Our target is a copper(I)-binding protein from Pseudomonadota.

Here is its sequence: MPKNRTSAFSVSIALALLAATAAHAQVTVQDAWVRASVPNQKATGAFMRLNAAKDTRLVSVSSPAAPLAEIHEMKMEGDVMKMREVPAVELPAGKAVELKPGGYHVMLMDLPKPVKEGDTVPITLVFEGKDGKRESMEVKAQARGVSASQAPAGHGDHKH

And here is the starting minibinder: MSKKEKLEKNIKRLIEAFYVMMLEIYGDDLEKRIGKPVRVIMEGKGIKLSIEFTHKTLDTVEIKYEVLKQ

A model of the two together, with the target as the first chain:
Amino acid sequence: MPKNRTSAFSVSIALALLAATAAHAQVTVQDAWVRASVPNQKATGAFMRLNAAKDTRLVSVSSPAAPLAEIHEMKMEGDVMKMREVPAVELPAGKAVELKPGGYHVMLMDLPKPVKEGDTVPITLVFEGKDGKRESMEVKAQARGVSASQAPAGHGDHKH
Amino acid sequence: MSKKEKLEKNIKRLIEAFYVMMLEIYGDDLEKRIGKPVRVIMEGKGIKLSIEFTHKTLDTVEIKYEVLKQ
């Protein structure tokens, strides 16, 4: 019996283990980015999409890019613009939760230097499960320029 | 840092955070959008901060704050 049949069998087992590992992940993070900042700007936002495999909550954020990082919520209610610091963001199992401008987001504050377009900004997220246990992960958020991110769909050559 | 200095620093942080988010949402149209919301309410750092725009050109604003209970 050639060794190659054992090697092919081992590869199949490894692929199955990788799939099981991915399905076991507590929270997945997609499209993480940070708004680039100009000189003398002391705050900026970070944004991402979160998907939790089990009910959990985002309870803390931090980054070496800023000595102060907080979770904020922004919303418009009538003609009143409201922004508040929140202690947590609920992440129901199986539902995408977006951290976005005009919603929940990360504020990076007291910036000691600008966040430049093209920088990779590490952000540590801390999640707390129903059992009160905390797990952390680091995401790498891409710093991007201000003008490219907010073009409305109607600015393009779209016909409706 | 004195209590007063800490309060002033936290008010500045709230205003700076709010301003950056307004820039991200509205971009170059920020001046027009600030005229649309009559009041801005920011809460954090043990403070509730209220800003009211009283002029079309943003030349005059009224700022009130309240230290929140522990």
């Amino acid at each position: 019996m050639p060794k190659n049949r054992t090697s092919a069998f081992s590869v199949s087992i490894a692929l199955a283990l990788l799939a099981a590992t991915a399905a076991h992940a507590q929270v997945t993070v997609q499209d993480a980015w940070v708004r680039a900042s100009v000189p003398n700007q002391k705050a900026t936002g970070a944004f991402m999409r979160l998907n939790a495999a089990k009910d959990t909550r985002l309870v803390s954020v931090s980054s070496p890019a800023a000595p102060l990082a907080e979770i904020h919520e922004m919303k418009m209610e009538g003609d009143v613009m409201k922004m508040r610091e929140v202690p947590a963001v609920e992440l129901p199992a199986g539902k995408a939760v977006e951290l976005k401008p005009g919603g929940y987001h990360v504020m990076l504050m007291d910036l000691p230097k600008p966040v430049k377009e093209g920088d990779t900004v590490p952000i540590t997220l801390v999640f707390e499960g129903k059992d009160g246990k905390r797990e952390s992960m680091e995401v790498k958020a891409q710093a991007r320029g201000v003008s490219a991110s907010q073009a409305p769909a109607g600015h393009g050559d779209h016909k409706h | 840092m004195s209590k007063k200095e800490k309060l002033e620093k936290n008010i500045k942080r709230l205003i700076e955070a709010f301003y950056v988010m307004m820039l991200e949402i509205y971009g170059d149209d920020l001046e027009k959008r600030i005229g649309k919301p009559v009041r801005v309410i920011m809460e954090g750092k043990g403070i509730k901060l209220s800003i009211e725009f009283t002029h079309k050109t943003l030349d005059t604003v009224e700022i009130k704050y309240e230290v929140l209970k522990q």

Every structure and binding effect we discuss is a computed prediction, not an experimental measurement.

## Round 1: R13W and E43V

Computationally, the binder carrying R13W and E43V binds far less favorably than the starting design. Originally, its Arg13 forms a salt bridge with target Asp110, while Glu43 pairs backbone to backbone with target Met83 and Glu85. The variant cannot be placed reliably on the target, so we cannot tell what gives way.

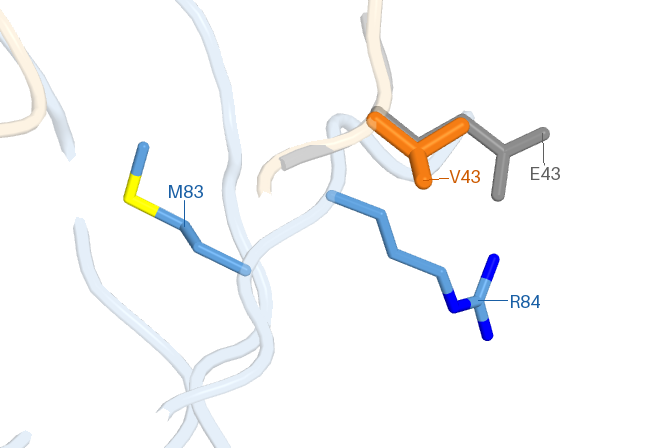
E43V beside target Met83 and Arg84, with the old side chain gray, the new one orange and target residues blue. Throughout, dashed lines are the polar contacts of just the one model drawn; some don't hold up in repeat predictions, and the text doesn't count them.

## Round 2: L14N

If we introduce L14N, what we see is tighter predicted binding, and this becomes the running best. On the binder's first helix, Leu14 grazes target Met83, while the polar asparagine grazes Met109 instead. Such faint contacts do not explain the gain.

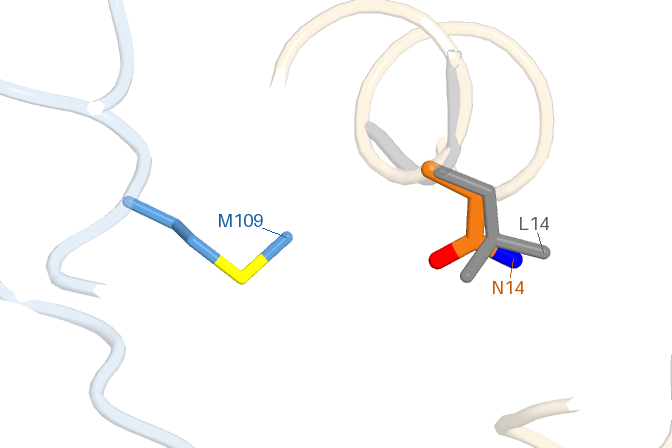
L14N beside target Met109.

## Round 3: V20N and M21F

V20N and M21F greatly weaken predicted binding, so we keep neither. On the helix, Val20 nestles against target Gln41, Ala43 and Thr44; asparagine trades that for a hydrogen bond to Gln41. Phe21 keeps methionine's target partners and adds Pro101, though a rigid ring may fit less comfortably. Either substitution could be responsible.

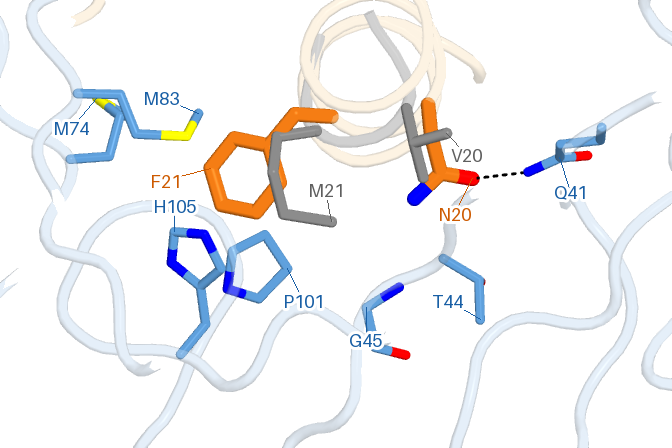
V20N and M21F amid target residues including Gln41, Thr44, Met83 and His105.

## Round 4: V20N and L23E

Computationally, V20N with L23E compares unfavorably with the running best. This time Asn20 hydrogen bonds to the target backbone at Ala43 and Gly45, while binder position 23 only skims target Arg35, before and after. Perhaps the new bonds fail to repay the cost of stripping water from asparagine.

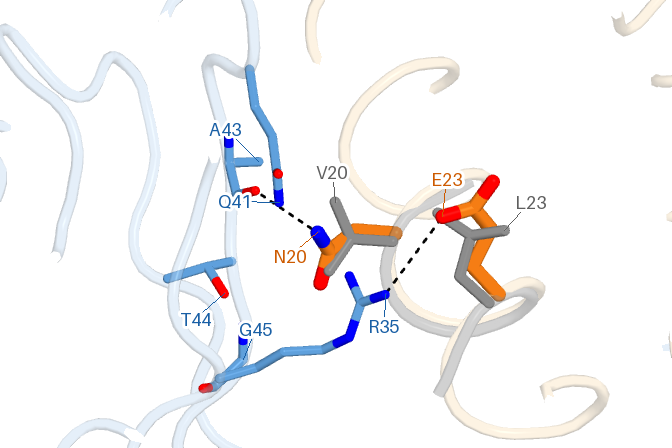
V20N and L23E with target Arg35, Gln41, Ala43, Thr44 and Gly45.

## Round 5: L23M and E24H

If we introduce L23M and E24H, we see looser predicted binding. Position 23 stays peripheral, but its helix neighbor Glu24 has a salt bridge to target Arg35. Histidine replaces that with a hydrogen bond and also reaches target Trp33. The lost charge pairing plausibly outweighs the added contact.

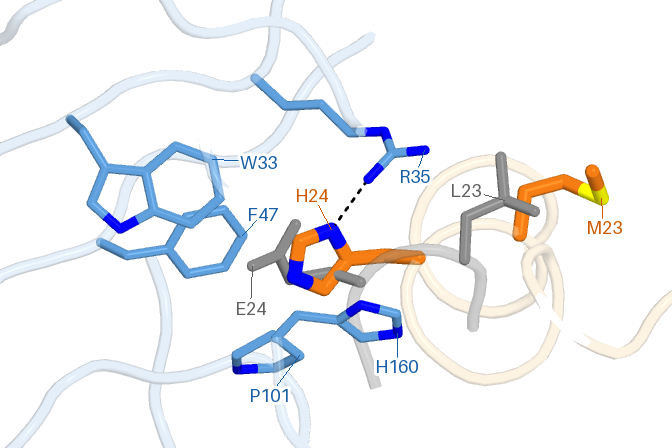
L23M and E24H near target Trp33, Arg35, Phe47 and Pro101.

## Round 6: F18N and D28F

F18N and D28F greatly strengthen predicted binding, and both enter the running best. On the helix, Phe18 lies against target Met74, Met81 and Met83; the smaller asparagine keeps only Met83. Loop position 28 goes from no lasting contact to brushing target Gln150. Meanwhile, binder Met21 gains target Pro101, and binder Met42 gains target His72 and Arg84. Less bulk at 18 may let these neighbors settle, but we cannot credit either substitution alone.

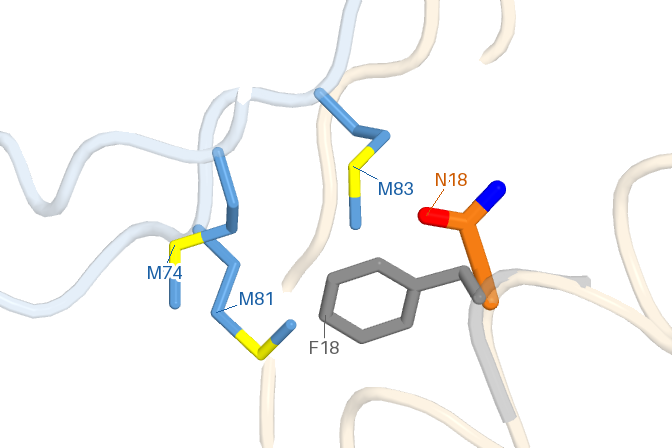
F18N with target Met74, Met81 and Met83.

## Round 7: M21E and M22V

Computationally, the binder carrying M21E and M22V fares far worse than the running best. Its Met21 occupies a largely nonpolar target pocket of Phe47, Met83, Pro101, His105 and Met107. Glutamate hydrogen bonds to His105 but loses Phe47 and Pro101, and the binder shifts. Val22 preserves the contact with target Met81, so suspicion falls on the new charge.

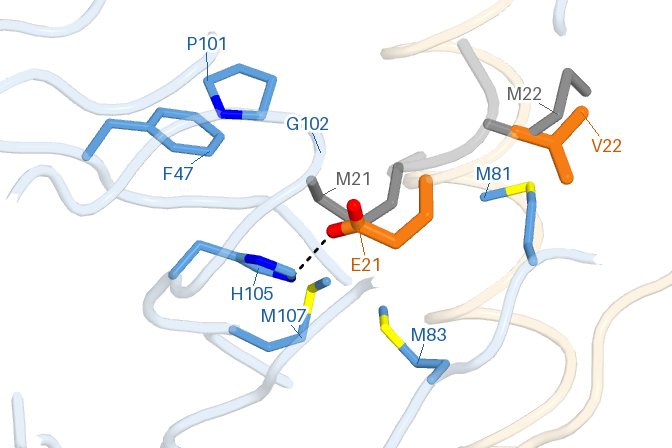
M21E and M22V amid target residues including Phe47, Met81 and His105.

## Round 8: M21E

If we introduce M21E alone, we see much looser predicted binding, so this substitution is damaging by itself. Glutamate hydrogen bonds to target His72 and His105, yet again gives up Phe47 and Pro101. Burying a carboxylate among greasy side chains probably costs more than those bonds return.

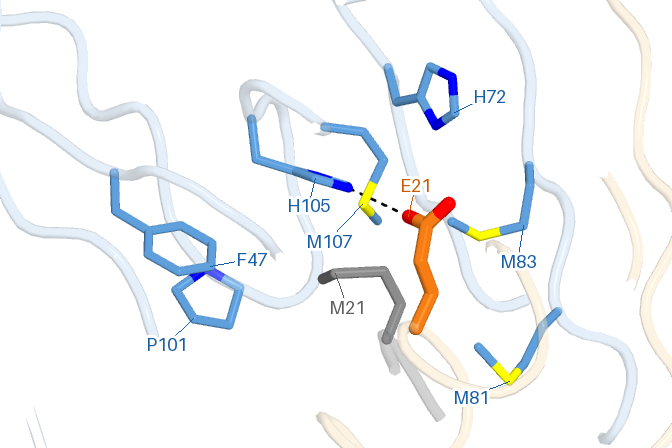
M21E amid target residues including Phe47, His72 and His105.

## Round 9: Y26W and E43W

Y26W and E43W sharply weaken modelled binding. On the helix, Trp26 keeps tyrosine's contact with target Met81 and adds Met76. On the first strand, Trp43 retains the backbone pairing and leans on target Lys82 and Arg84. Added contact does not explain the loss, though removing a negative charge near those basic residues might contribute.

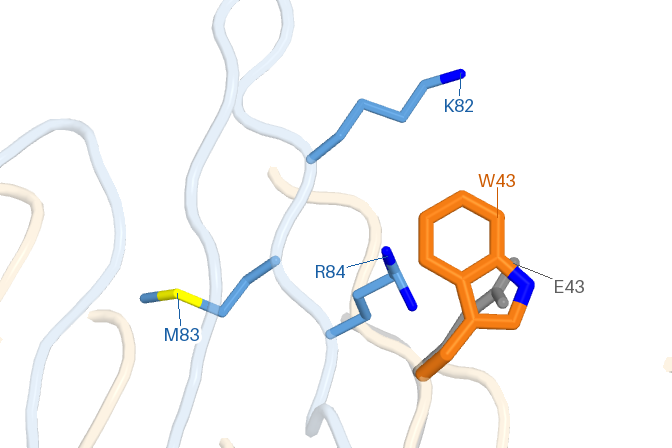
E43W with target Lys82, Met83 and Arg84.

## Round 10: M22F and V40K

Computationally, M22F with V40K binds much less favorably than the running best. The binder's helix residue Met22 and strand residue Val40 both rest on target Met81. Phenylalanine hardly reaches it, while lysine stays in contact but brings a charge. Together they likely spoil the hydrophobic cover over that methionine.

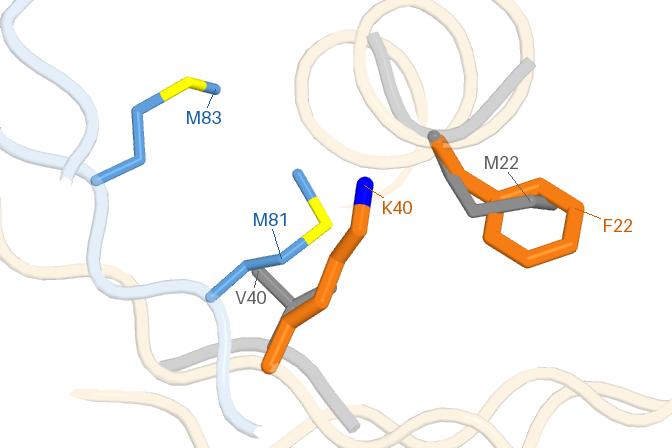
M22F and V40K with target Met81 and Met83.

## Round 11: R13E and L23F

With R13E and L23F, we see far looser predicted binding. Binder Arg13 lies along target Leu68 and Met109 and pairs with Asp110. Glutamate forfeits all of that and puts a negative charge beside the aspartate. Repulsion is a reasonable explanation, although binder position 23 also loses its contact with target Pro152.

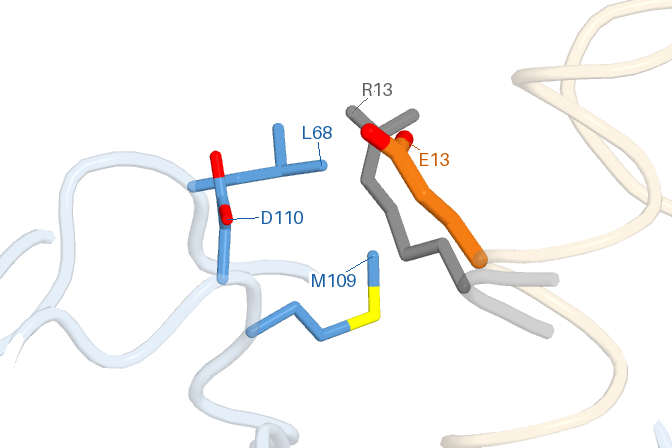
R13E with target Leu68, Met109 and Asp110.

## Round 12: A17L and E43P

A17L and E43P severely weaken predicted binding, leaving no trustworthy model of the complex. On the helix, Ala17 just reaches target Ala43, Met107 and Met109, where leucine may lack room. Proline, for its part, lacks the amide hydrogen that binder Glu43 can offer in strand pairing. Either could disrupt the fit.

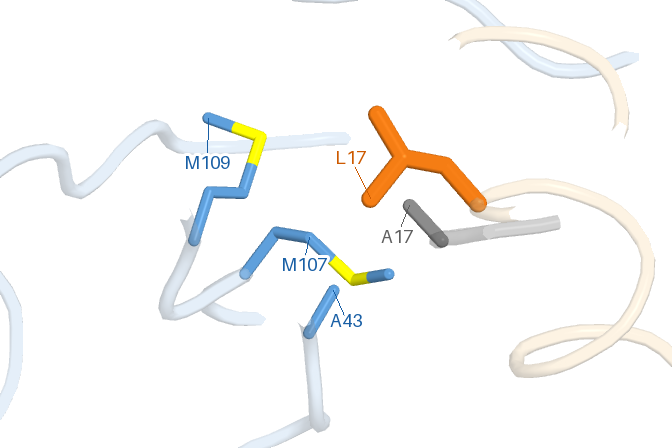
A17L with target Ala43, Met107 and Met109.

## Round 13: N18K and K45R

Computationally, the binder carrying N18K and K45R falls far behind the running best. Lys18 keeps target Met83 and adds a hydrogen bond to His72. In the binder's loop, Lys45 forms salt bridges with target Glu70 and Glu85; arginine touches Leu68 but bridges only Glu70. That lost bridge, or a charge beside Met83, may be the cost.

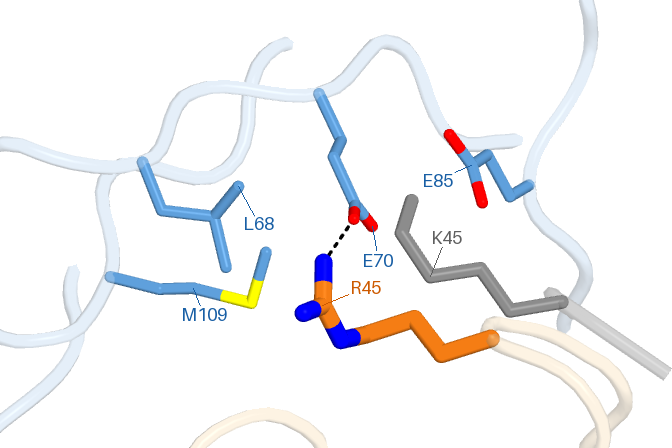
K45R with target Leu68, Glu70, Glu85 and Met109.

## Round 14: M21L

If we introduce M21L, predicted binding holds about steady, and we retain methionine. Leucine keeps target Met83, Pro101 and His105, exchanging Phe47 and Met107 for Met74. The pocket apparently accepts another aliphatic side chain of similar size.

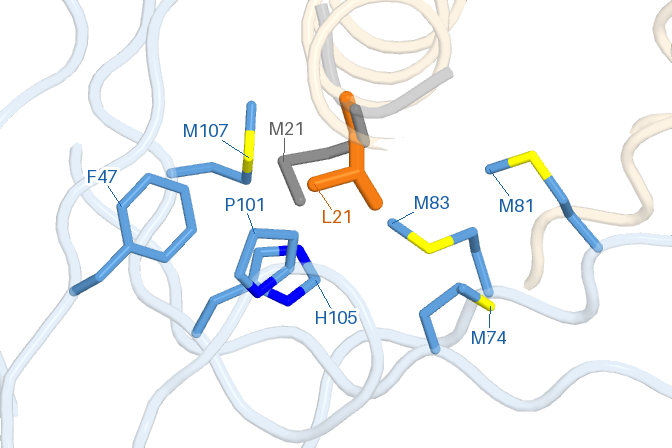
M21L amid target residues including Phe47, Met74, Met83 and His105.

## Round 15: M22R and I25K

M22R and I25K greatly weaken computed binding. Arg22 loses most of methionine's hold on target Met81. One helical turn along, Ile25 contacts target Met74 and Pro101, whereas lysine contacts Met74 and Met76. Both substitutions bring charge to a methionine-rich surface that probably prefers nonpolar partners.

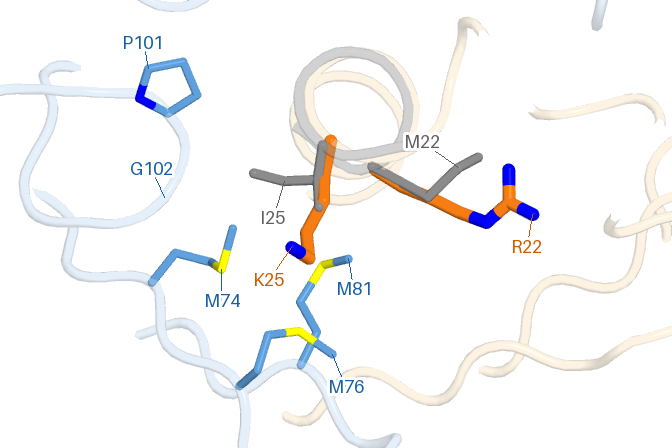
M22R and I25K with target Met74, Met76, Met81, Pro101 and Gly102.

## Round 16: R39K

Computationally, R39K binds comparably to the running best, so arginine stays. Lysine adds contact with target Val80 and preserves this strand position's backbone hydrogen bond to target Met81. That bond needs no particular side chain, which may explain the tolerance.

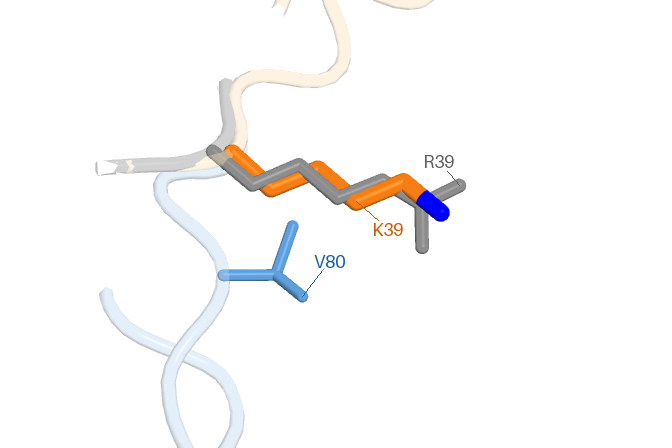
R39K beside target Val80.

## Round 17: N18A and L30A

If we introduce N18A and L30A, we see tighter predicted binding, and both join the running best. Where Asn18 presses on target Met83, alanine only brushes Met81 and Met83. Loop position 30 has no persistent target contact either way. The binder shifts, bringing its Phe28 against target Arg35 and Val146 and its Glu43 against target Arg84, while its Arg13 loses some packing. The benefit may come from this repositioning, which either alanine could permit.

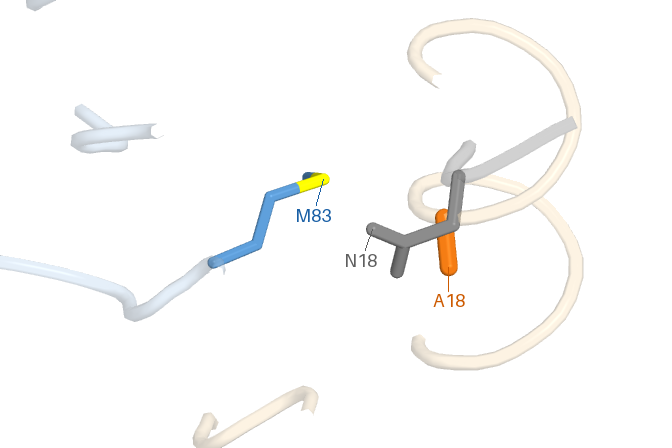
N18A beside target Met83.

## Round 18: E62Y

E62Y greatly weakens predicted binding and is dropped. On the binder's third strand, neither side chain makes lasting contact with the target. Yet binder Phe28 loses target Arg35 and Val146, and binder Val20 changes partners. The effect seems indirect, and the contacts do not reveal its route.

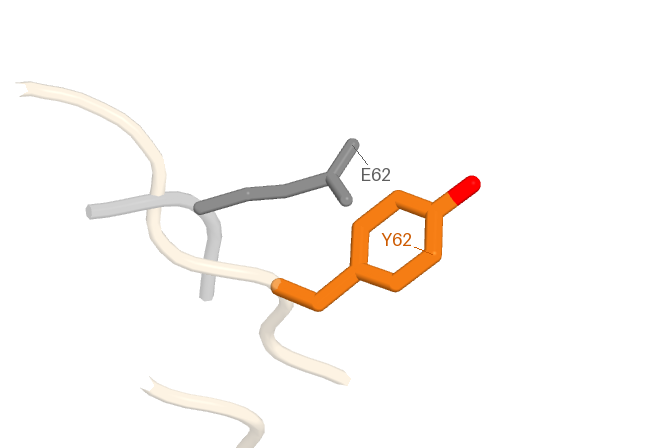
E62Y, with the old binder laid onto the new pose and no target residue close enough to draw.

## What the predictions favor

The overall best design comes from round 17. It carries L14N, F18A, D28F and L30A relative to the start, and is predicted to bind far better, with a confidently modelled interface.

Here is its sequence: MSKKEKLEKNIKRNIEAAYVMMLEIYGFDAEKRIGKPVRVIMEGKGIKLSIEFTHKTLDTVEIKYEVLKQ

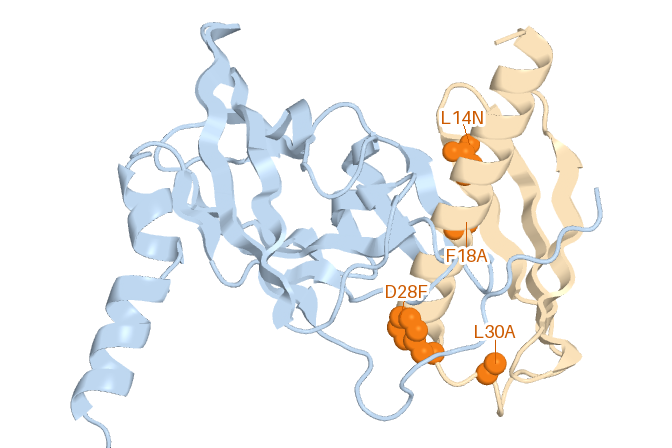
The whole final complex, with the target pale blue, the binder pale orange and side chains that differ from the start as orange spheres.

So what does this target want? The predictions favor a nonpolar center: methionine or leucine at binder position 21, with Met22, Ile25 and Val40 covering the target's methionine-rich surface and Val20 against target Gln41 and Ala43. Alongside, binder positions 39, 41 and 43 pair their backbones with target Met81, Met83 and Glu85. Around the rim, complementary charges are favored, with binder Arg13, Glu24 and Lys45 meeting target Asp110, Arg35 and Glu70, respectively.

The models also favor asparagine at binder position 14, a small residue at 18, phenylalanine at 28 and alanine at 30, though only the first is tested alone. They argue most directly against glutamate at 21 and tyrosine at 62. From paired substitutions, they further suggest avoiding charge on the methionine patch, broken salt bridges, proline in the pairing strand, and extra bulk, even when it touches more of the target.